# Editing a nanobody against a MazG-like pyrophosphohydrolase

The starting design was a 121-residue nanobody (VHH), modelled against an NTP pyrophosphohydrolase MazG-like domain-containing protein. All structures and binding effects described here, however believable, were computed rather than measured.

Target sequence: MIRHLIDDVIVWFHERNIAKGNGDGQVKKLLEEVYEFQEAHQNHNDFEAKDGIGDIMVVLIGYCLQRGWTIEECLQQAYDEIKTREGHVNDEGIFVKECKDGQCKI

Starting nanobody: QVQLQESGGGLVQAGGSLRLSCAASGRISSFKSVGWYRQAPGKERELVATILKVGYPVYADSVRGRFTIARDNAKNTVYLQMNSLNPEDTAVYYCNAIELTESGDGSDEYWGQGTQVTVSS

The predicted pose of the binder on its target:
Amino acid sequence: MIRHLIDDVIVWFHERNIAKGNGDGQVKKLLEEVYEFQEAHQNHNDFEAKDGIGDIMVVLIGYCLQRGWTIEECLQQAYDEIKTREGHVNDEGIFVKECKDGQCKI
Amino acid sequence: QVQLQESGGGLVQAGGSLRLSCAASGRISSFKSVGWYRQAPGKERELVATILKVGYPVYADSVRGRFTIARDNAKNTVYLQMNSLNPEDTAVYYCNAIELTESGDGSDEYWGQGTQVTVSS
């Protein structure tokens, strides 16, 4: 199911003649979509928040395509990093990784 | 400059099959996308199927399950096997390829001349 939707988005980018972009436009669009999503979340607007998640996913798929990647390989790379990561859940419910060599990002 | 040459088009009866070929003058495995568009009279050109650089095939919904795209890197050729053809598949089929520039700042796009597929009822 989700795989067909990803394929449909890839088709959409090709047919609109934007698969050949270099990613710059998608990064700009990503920032806009994240701001819109944040507003929907803050306003408790479930319909617009779901739309925002979908719009962000479309932008991410398009960026990957423009770079010659698939969204799957990007997600796989990220999952390979986290699957054995040790850490704890902080007071905000966010997983915080264990620090190495005094370098931590929260 | 990459050159793309289609072959395999023709006239076929509904329910029949055709196999299109697209021969490339460059290394086909380097393209971030290589595949097929089609354009019927009075309609806009639409993507039919494409193969991404990693070998992942993508199909338009209208052809999913009936068409199969395959890439032969040794022959620098992309194939489109078209089964269960119907009159709505009648169109000029164009090979298309997209390749990142050497700088990575953008992409070059290449088109073939097109091959006619006609499906009679």

Numbering runs sequentially along each chain, without an antibody scheme. Target residues are always marked as such, and all others are the nanobody's.

The nanobody lay along the target's first helix and nearby loops. In CDR2, Tyr56 and Val58 covered target Arg3, Asp7 and Ile10, while framework Arg64 formed a salt bridge with target Asp8. Ser33 of CDR1 and framework Tyr37 and Leu47 surrounded target His14. Lys32 hydrogen-bonded to the backbone of target Ala19 and Gln66, and CDR3 gathered around target Lys20.

Each variant was made from the best design so far, the incumbent, and compared with it.

## Tyr56→Asp and Pro57→Asn

With Tyr56→Asp and Pro57→Asn in CDR2, predicted binding was much weaker. Tyr56 had packed against target Arg3 and Asp7 and hydrogen-bonded to the latter, whereas Pro57 had no consistent contact. The variant had no reliable pose. A carboxylate near target Asp7 may have been repelled, or losing proline may have loosened the loop.

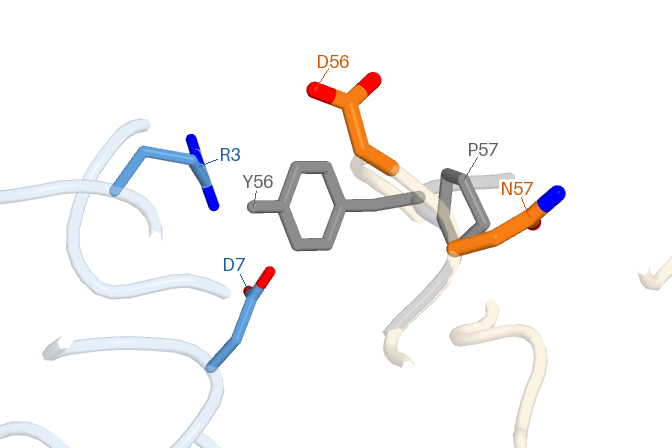
Tyr56→Asp and Pro57→Asn beside target Arg3 and Asp7, with old side chains gray, new ones orange and target residues blue. In every panel, a dashed line is a polar contact in that particular model; the discussion ignores those that don't recur across predictions.

## Gly106→Ser and Ser107→Thr

The CDR3 pair Gly106→Ser and Ser107→Thr scored below the incumbent. Ser106, like glycine, only grazed the target, and Thr107 kept serine's packing and backbone-directed hydrogen bond at target Lys20. These local contacts do not explain the drop, although farther away Ser33 and Leu47 lost packing on target His14 and Glu15, respectively.

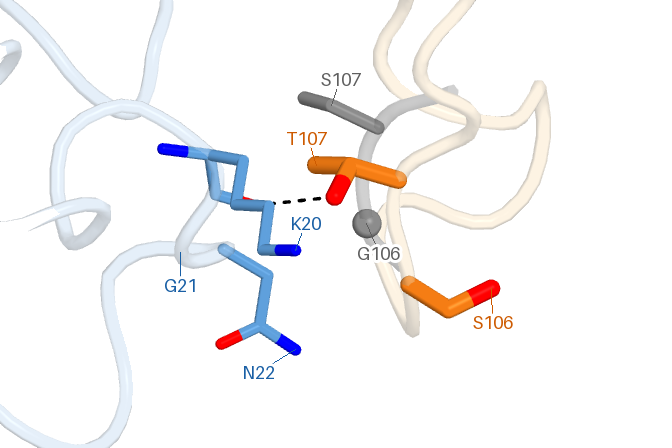
Gly106→Ser and Ser107→Thr near target Lys20, Gly21 and Asn22.

## Tyr56→Lys and Val58→Tyr

Tyr56→Lys with Val58→Tyr underperformed badly in silico. Val58 had rested on target Asp7 and Ile10, next to the ring of Tyr56. Tyrosine may be too bulky for valine's place against the helix, but without a credible pose neither edit could be singled out.

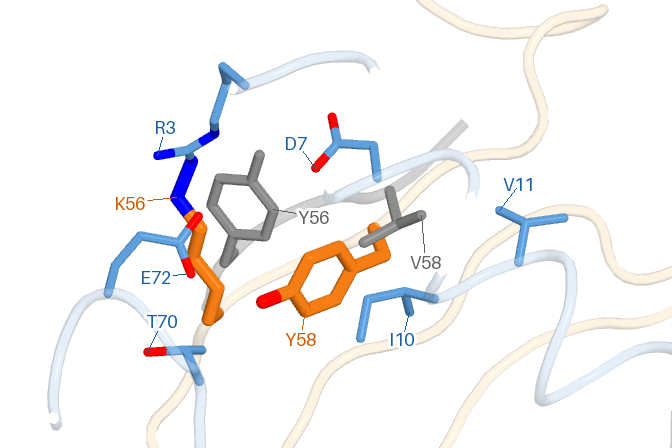
Tyr56→Lys and Val58→Tyr with target Arg3, Asp7, Ile10 and Glu72.

## Val58→Ser and Glu109→Gln

Combining Val58→Ser with Glu109→Gln made predicted affinity far lower. No dependable complex emerged. Serine offers little nonpolar surface to target Ile10, and neutral glutamine cannot reproduce the salt bridge from Glu109 in CDR3 to target Lys20. Either loss could have mattered.

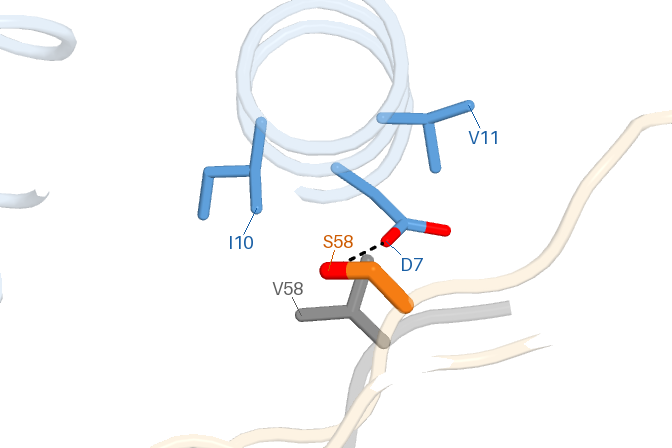
Val58→Ser beside target Asp7, Ile10 and Val11.

## Ser33→Arg and Tyr59→Leu

Ser33→Arg plus Tyr59→Leu was predicted to be very harmful. Ser33 had packed on and hydrogen-bonded to target His14, while Tyr59 in CDR2 merely brushed target Val11. The variant's placement was uncertain, but a long, positive arginine plausibly fitted poorly where a small serine had met the histidine.

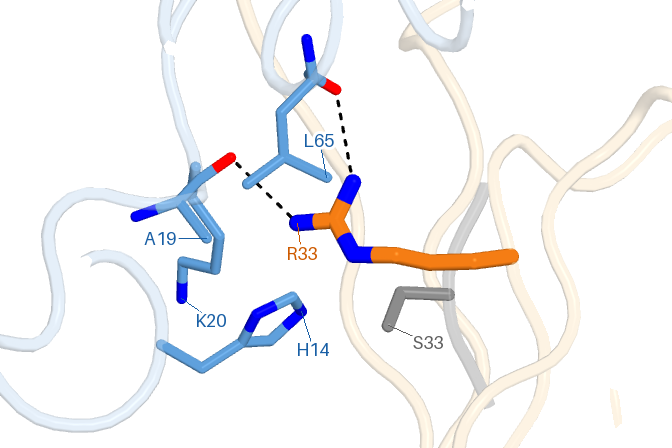
Ser33→Arg near target His14, Ala19, Lys20 and Leu65.

## Ser33→Asp and Leu100→Ile

For Ser33→Asp and Leu100→Ile, predicted binding was stronger, and the variant became the incumbent. Asp33 kept both packing and hydrogen bonding with target His14, and Tyr37 gained a further bond to that residue. A short carboxylate is a good acceptor for a histidine NH. In CDR3, Ile100 packed on target Arg67, which leucine had hardly reached, so either edit may have contributed. Lys32 also shifted a hydrogen bond from the backbone of target Gln66 to that of target Leu65.

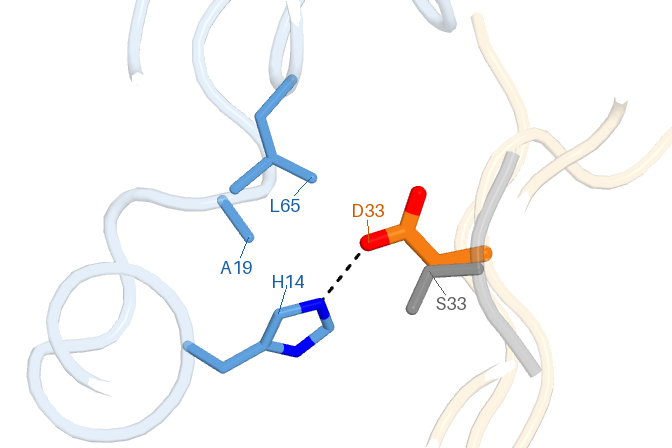
Ser33→Asp with target His14, Ala19 and Leu65.

## Tyr56→Thr and Val58→Ile

Tyr56→Thr and Val58→Ile together were predicted to be harmless but no help, so the incumbent stayed. Thr56 gave up tyrosine's hydrogen bonds and packing with target Arg3 and Asp7, only skimming target Thr70 and Glu72. Ile58 packed on target Asp7 and Ile10 as valine had. Perhaps the tyrosine was dispensable, or the larger isoleucine compensated.

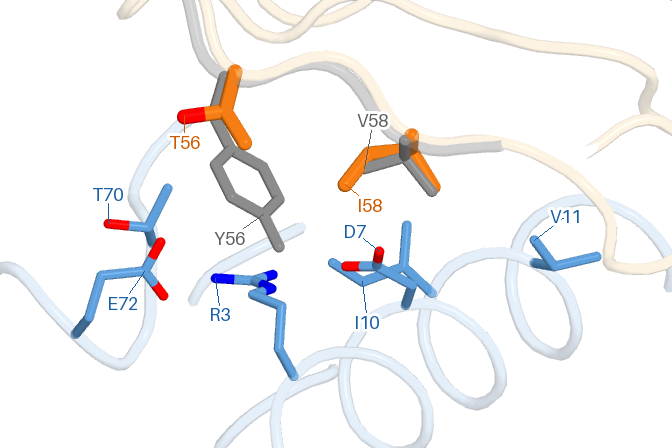
Tyr56→Thr and Val58→Ile among target Arg3, Asp7, Ile10, Thr70 and Glu72.

## Asp33→Asn and Ser107→Thr

The variant carrying Asp33→Asn and Ser107→Thr scored far below the incumbent. The old residues had hydrogen-bonded to target His14 and the backbone of target Lys20, respectively, and the new ones yielded no trustworthy pose. Both edits look conservative, yet one removes a charge and the other adds a branch that restricts the backbone.

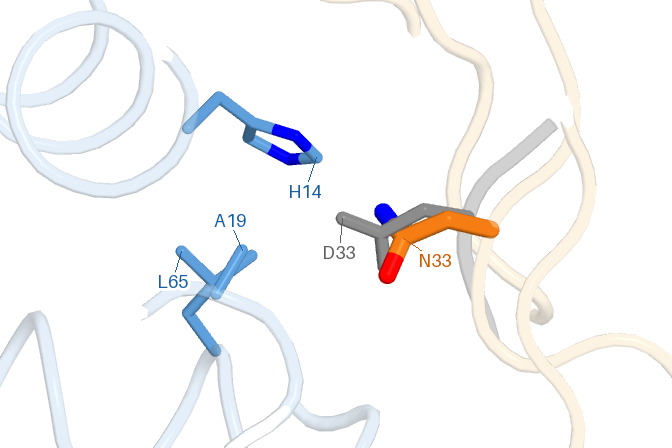
Asp33→Asn near target His14, Ala19 and Leu65.

## Asp33→Asn and Leu52→Ile

Pairing Asp33→Asn with Leu52→Ile gave lower predicted affinity. Asn33 still packed on target His14 but lost the hydrogen bond, suggesting that the amide was a poorer partner than the carboxylate. In CDR2, Ile52 settled on target Leu65 and Thr70, which leucine had only grazed, while Ile100 lost its packing on target Arg67.

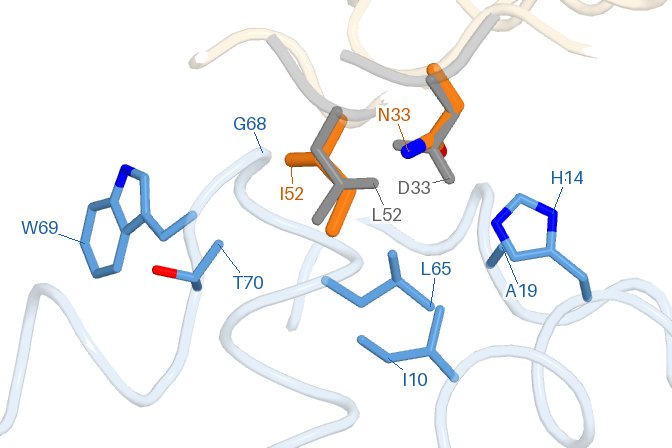
Asp33→Asn and Leu52→Ile with target Ile10, His14, Leu65 and Thr70.

## Leu52→Phe and Tyr59→His

Leu52→Phe with Tyr59→His outperformed the incumbent in silico and replaced it. Where leucine had made only glancing contact, Phe52 packed against target Ile10, Leu65, Gly68, Trp69 and Thr70. A broad, nonpolar ring seems well suited to this largely hydrophobic patch. His59 just reached target Asp7, where tyrosine had brushed target Val11. The contacts pointed to phenylalanine, though it was not tested alone.

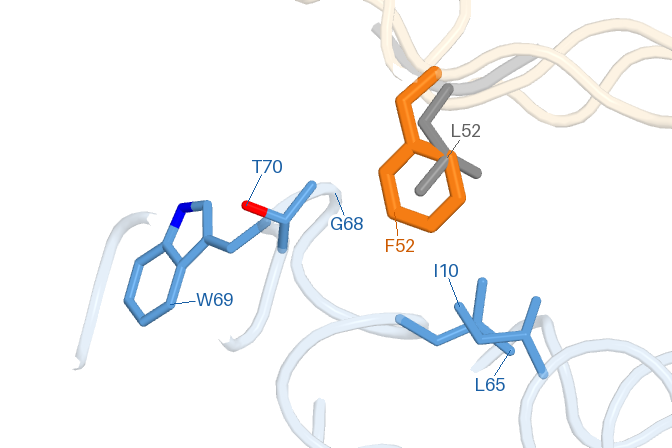
Leu52→Phe against target Ile10, Leu65, Gly68, Trp69 and Thr70.

## Asp33→Ala and Phe52→Leu

After Asp33→Ala and Phe52→Leu, predicted binding was weaker. Alanine could not hydrogen-bond to target His14, and Tyr37 lost one of its bonds there too. Of the patch that phenylalanine had covered, Leu52 packed only on target Leu65. Both smaller side chains probably cost something.

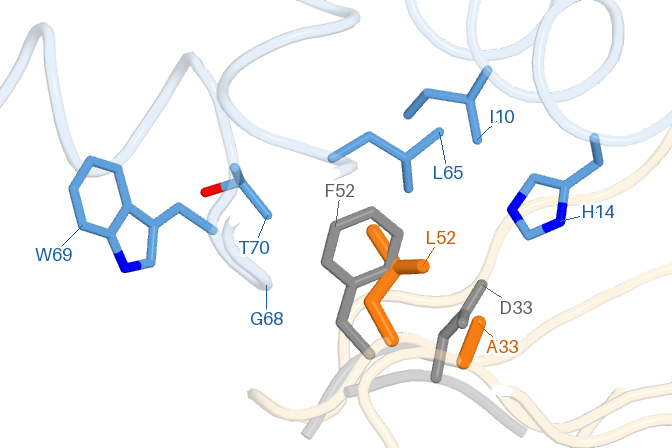
Asp33→Ala and Phe52→Leu near target Ile10, His14, Leu65 and Trp69.

## Phe52→Leu and Glu109→Arg

Phe52→Leu combined with Glu109→Arg was predicted to be severely harmful. Leu52 touched the hydrophobic patch only lightly. Arg109 lost glutamate's packing and salt bridge with target Lys20 and lay loosely by target His14 and Asn17. The drop exceeded that of the previous Leu52 variant, consistent with a penalty for reversing the charge facing the lysine.

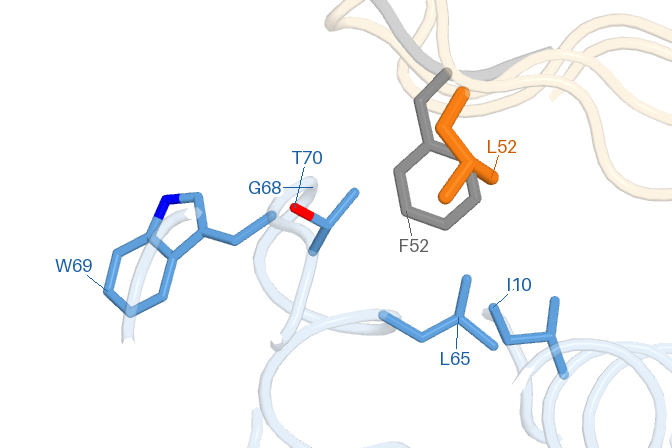
Phe52→Leu beside target Ile10, Leu65, Trp69 and Thr70.

## Lys32→Ser and Tyr56→Phe

Lys32→Ser and Tyr56→Phe left predicted affinity much lower. No convincing pose was found. Lys32 had tied together two stretches of backbone at target Ala19 and Leu65, a span serine is too short for. Phenylalanine lacks the hydroxyl available for bonding to target Arg3 and Asp7. Since Thr56 had been tolerated without those bonds, losing the lysine seemed the likelier cause.

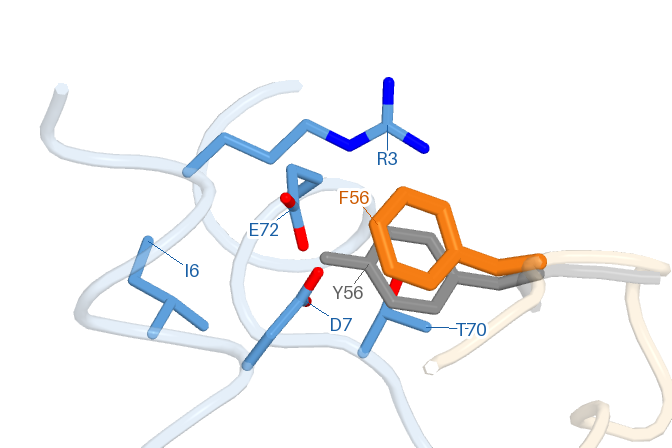
Tyr56→Phe with target Arg3, Asp7, Thr70 and Glu72.

## Phe52→Tyr and Tyr56→Trp

The aromatic swaps Phe52→Tyr and Tyr56→Trp scored far below the incumbent. Tyr52 hydrogen-bonded to target His14, and Asp33 lost its own bond there, perhaps through competition. The new ring kept its packing on target Ile10 and Leu65 but no longer covered target Gly68, Trp69 or Thr70. Trp56 retained a hydrogen bond to target Asp7, lost the one to target Arg3, and added packing on target Glu72.

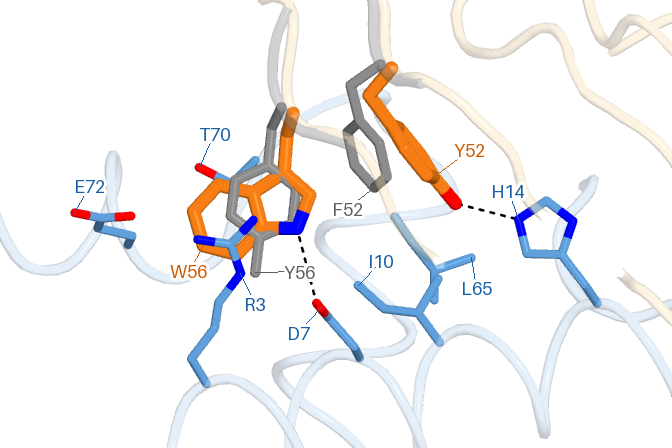
Phe52→Tyr and Tyr56→Trp among target Arg3, Asp7, Ile10, His14 and Leu65.

## Tyr56→Arg and Ile98→Leu

Tyr56→Arg with Ile98→Leu was predicted to be helpful and became the incumbent. Arg56 kept tyrosine's packing on target Arg3 and Thr70 and formed salt bridges with target Asp7 and Glu72. Its broad guanidinium group can engage both acids, which apparently outweighed the nearby positive charge of target Arg3. In CDR3, Leu98 packed on target Ala19 and Lys20 as isoleucine had, but neighboring hydrogen bonds rearranged, so it may share the credit.

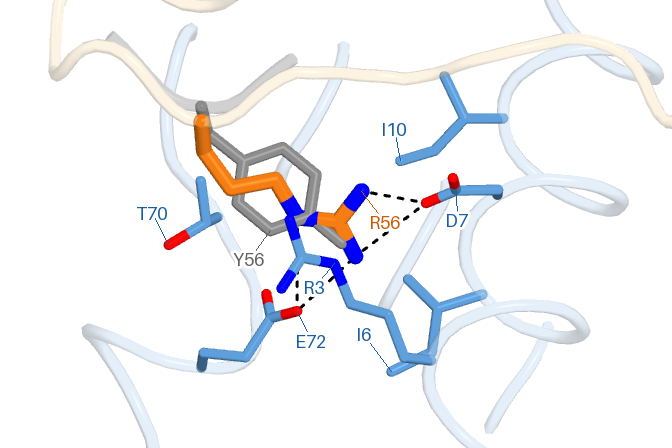
Tyr56→Arg with target Arg3, Asp7, Thr70 and Glu72.

## Arg56→Leu and Ser107→Asp

Arg56→Leu and Ser107→Asp underperformed in silico. Leu56 kept only the packing on target Thr70, forfeiting both salt bridges, a plausible cause of the decline. Asp107 still packed on target Lys20 but made no salt bridge. It traded serine's backbone-to-backbone hydrogen bond with that lysine for a bond to the backbone of target Gly21.

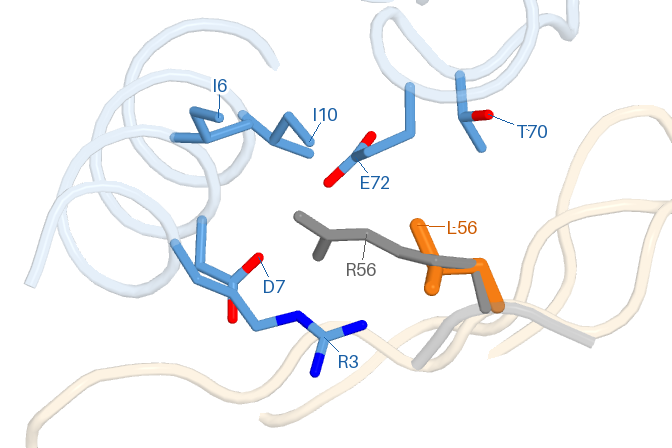
Arg56→Leu near target Arg3, Asp7, Thr70 and Glu72.

## Phe52→Arg and Ser107→Tyr

With Phe52→Arg and Ser107→Tyr, predicted binding was far weaker. Arg52 packed only on target Thr70, leaving target Ile10, Leu65 and Trp69, as might be expected of a charged group on a nonpolar surface. Tyr107 lay against target Lys20 and Gly21 without serine's backbone hydrogen bond, and Asp105 lost its bond to target Asn22.

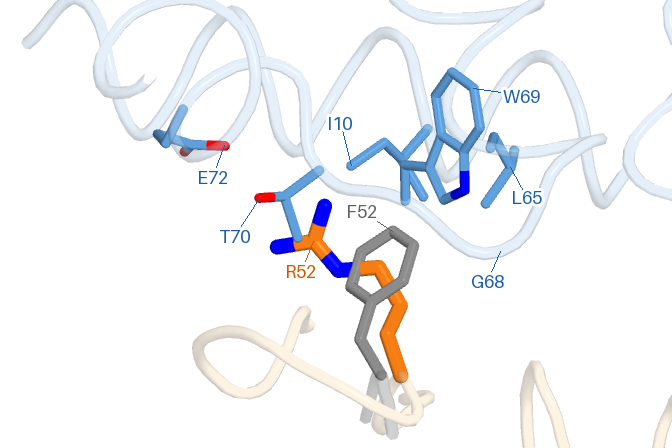
Phe52→Arg beside target Ile10, Leu65, Trp69 and Thr70.

## Phe52→Val and Asn96→Met

Phe52→Val plus Asn96→Met scored far below the incumbent. Valine, though nonpolar, seemed too short to replace the ring and only grazed target Leu65 and Thr70. Met96 in CDR3 stayed as marginal to target His14 as asparagine had been. Elsewhere, Leu47 lost its backbone hydrogen bond to target Glu15.

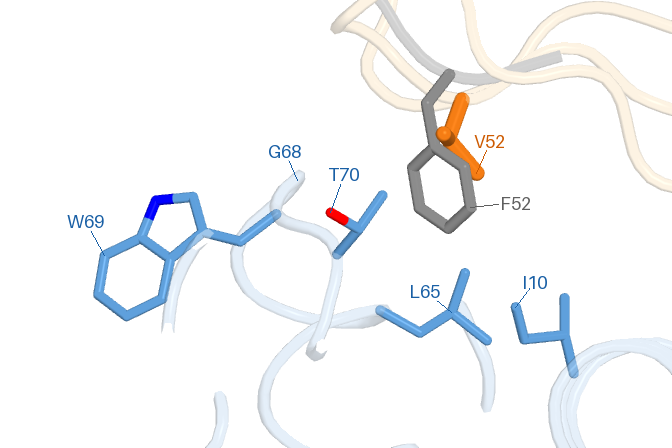
Phe52→Val near target Ile10, Leu65, Trp69 and Thr70.

## The resulting design

The best design overall carried Ser33→Asp, Leu100→Ile, Leu52→Phe, Tyr59→His, Tyr56→Arg and Ile98→Leu. Its predicted binding was far stronger than the starting design's, and its interface was modelled with confidence.

Final nanobody: QVQLQESGGGLVQAGGSLRLSCAASGRISSFKDVGWYRQAPGKERELVATIFKVGRPVHADSVRGRFTIARDNAKNTVYLQMNSLNPEDTAVYYCNALEITESGDGSDEYWGQGTQVTVSS

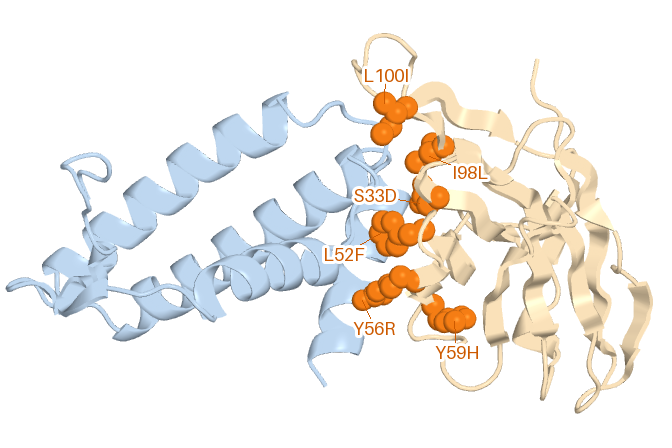
The whole final complex, with the target pale blue, the nanobody pale orange and side chains that differ from the start as orange spheres.

## What the predictions favor against this target

The predictions favored a large, nonpolar ring at position 52, covering target Ile10, Leu65, Trp69 and Thr70. At 56 they favored arginine, bridging target Asp7 and Glu72, and at 33 aspartate, hydrogen-bonded to target His14 alongside Tyr37.

Around these, the best design kept Lys32 reaching the target backbone, Glu109 paired with target Lys20, Arg64 paired with target Asp8, and a small serine at 107. Aliphatic side chains at 47, 58, 98 and 100 supplied packing, with valine or isoleucine looking acceptable at 58.

Because edits came in pairs, the cautions are inferences. The predictions argued against smaller, charged or hydroxyl-bearing replacements for Phe52, against bulk or loss of the acid at 33, and against serine or tyrosine at 58. They also disfavored shortening Lys32, enlarging Ser107, and neutralizing or reversing the charge of Glu109.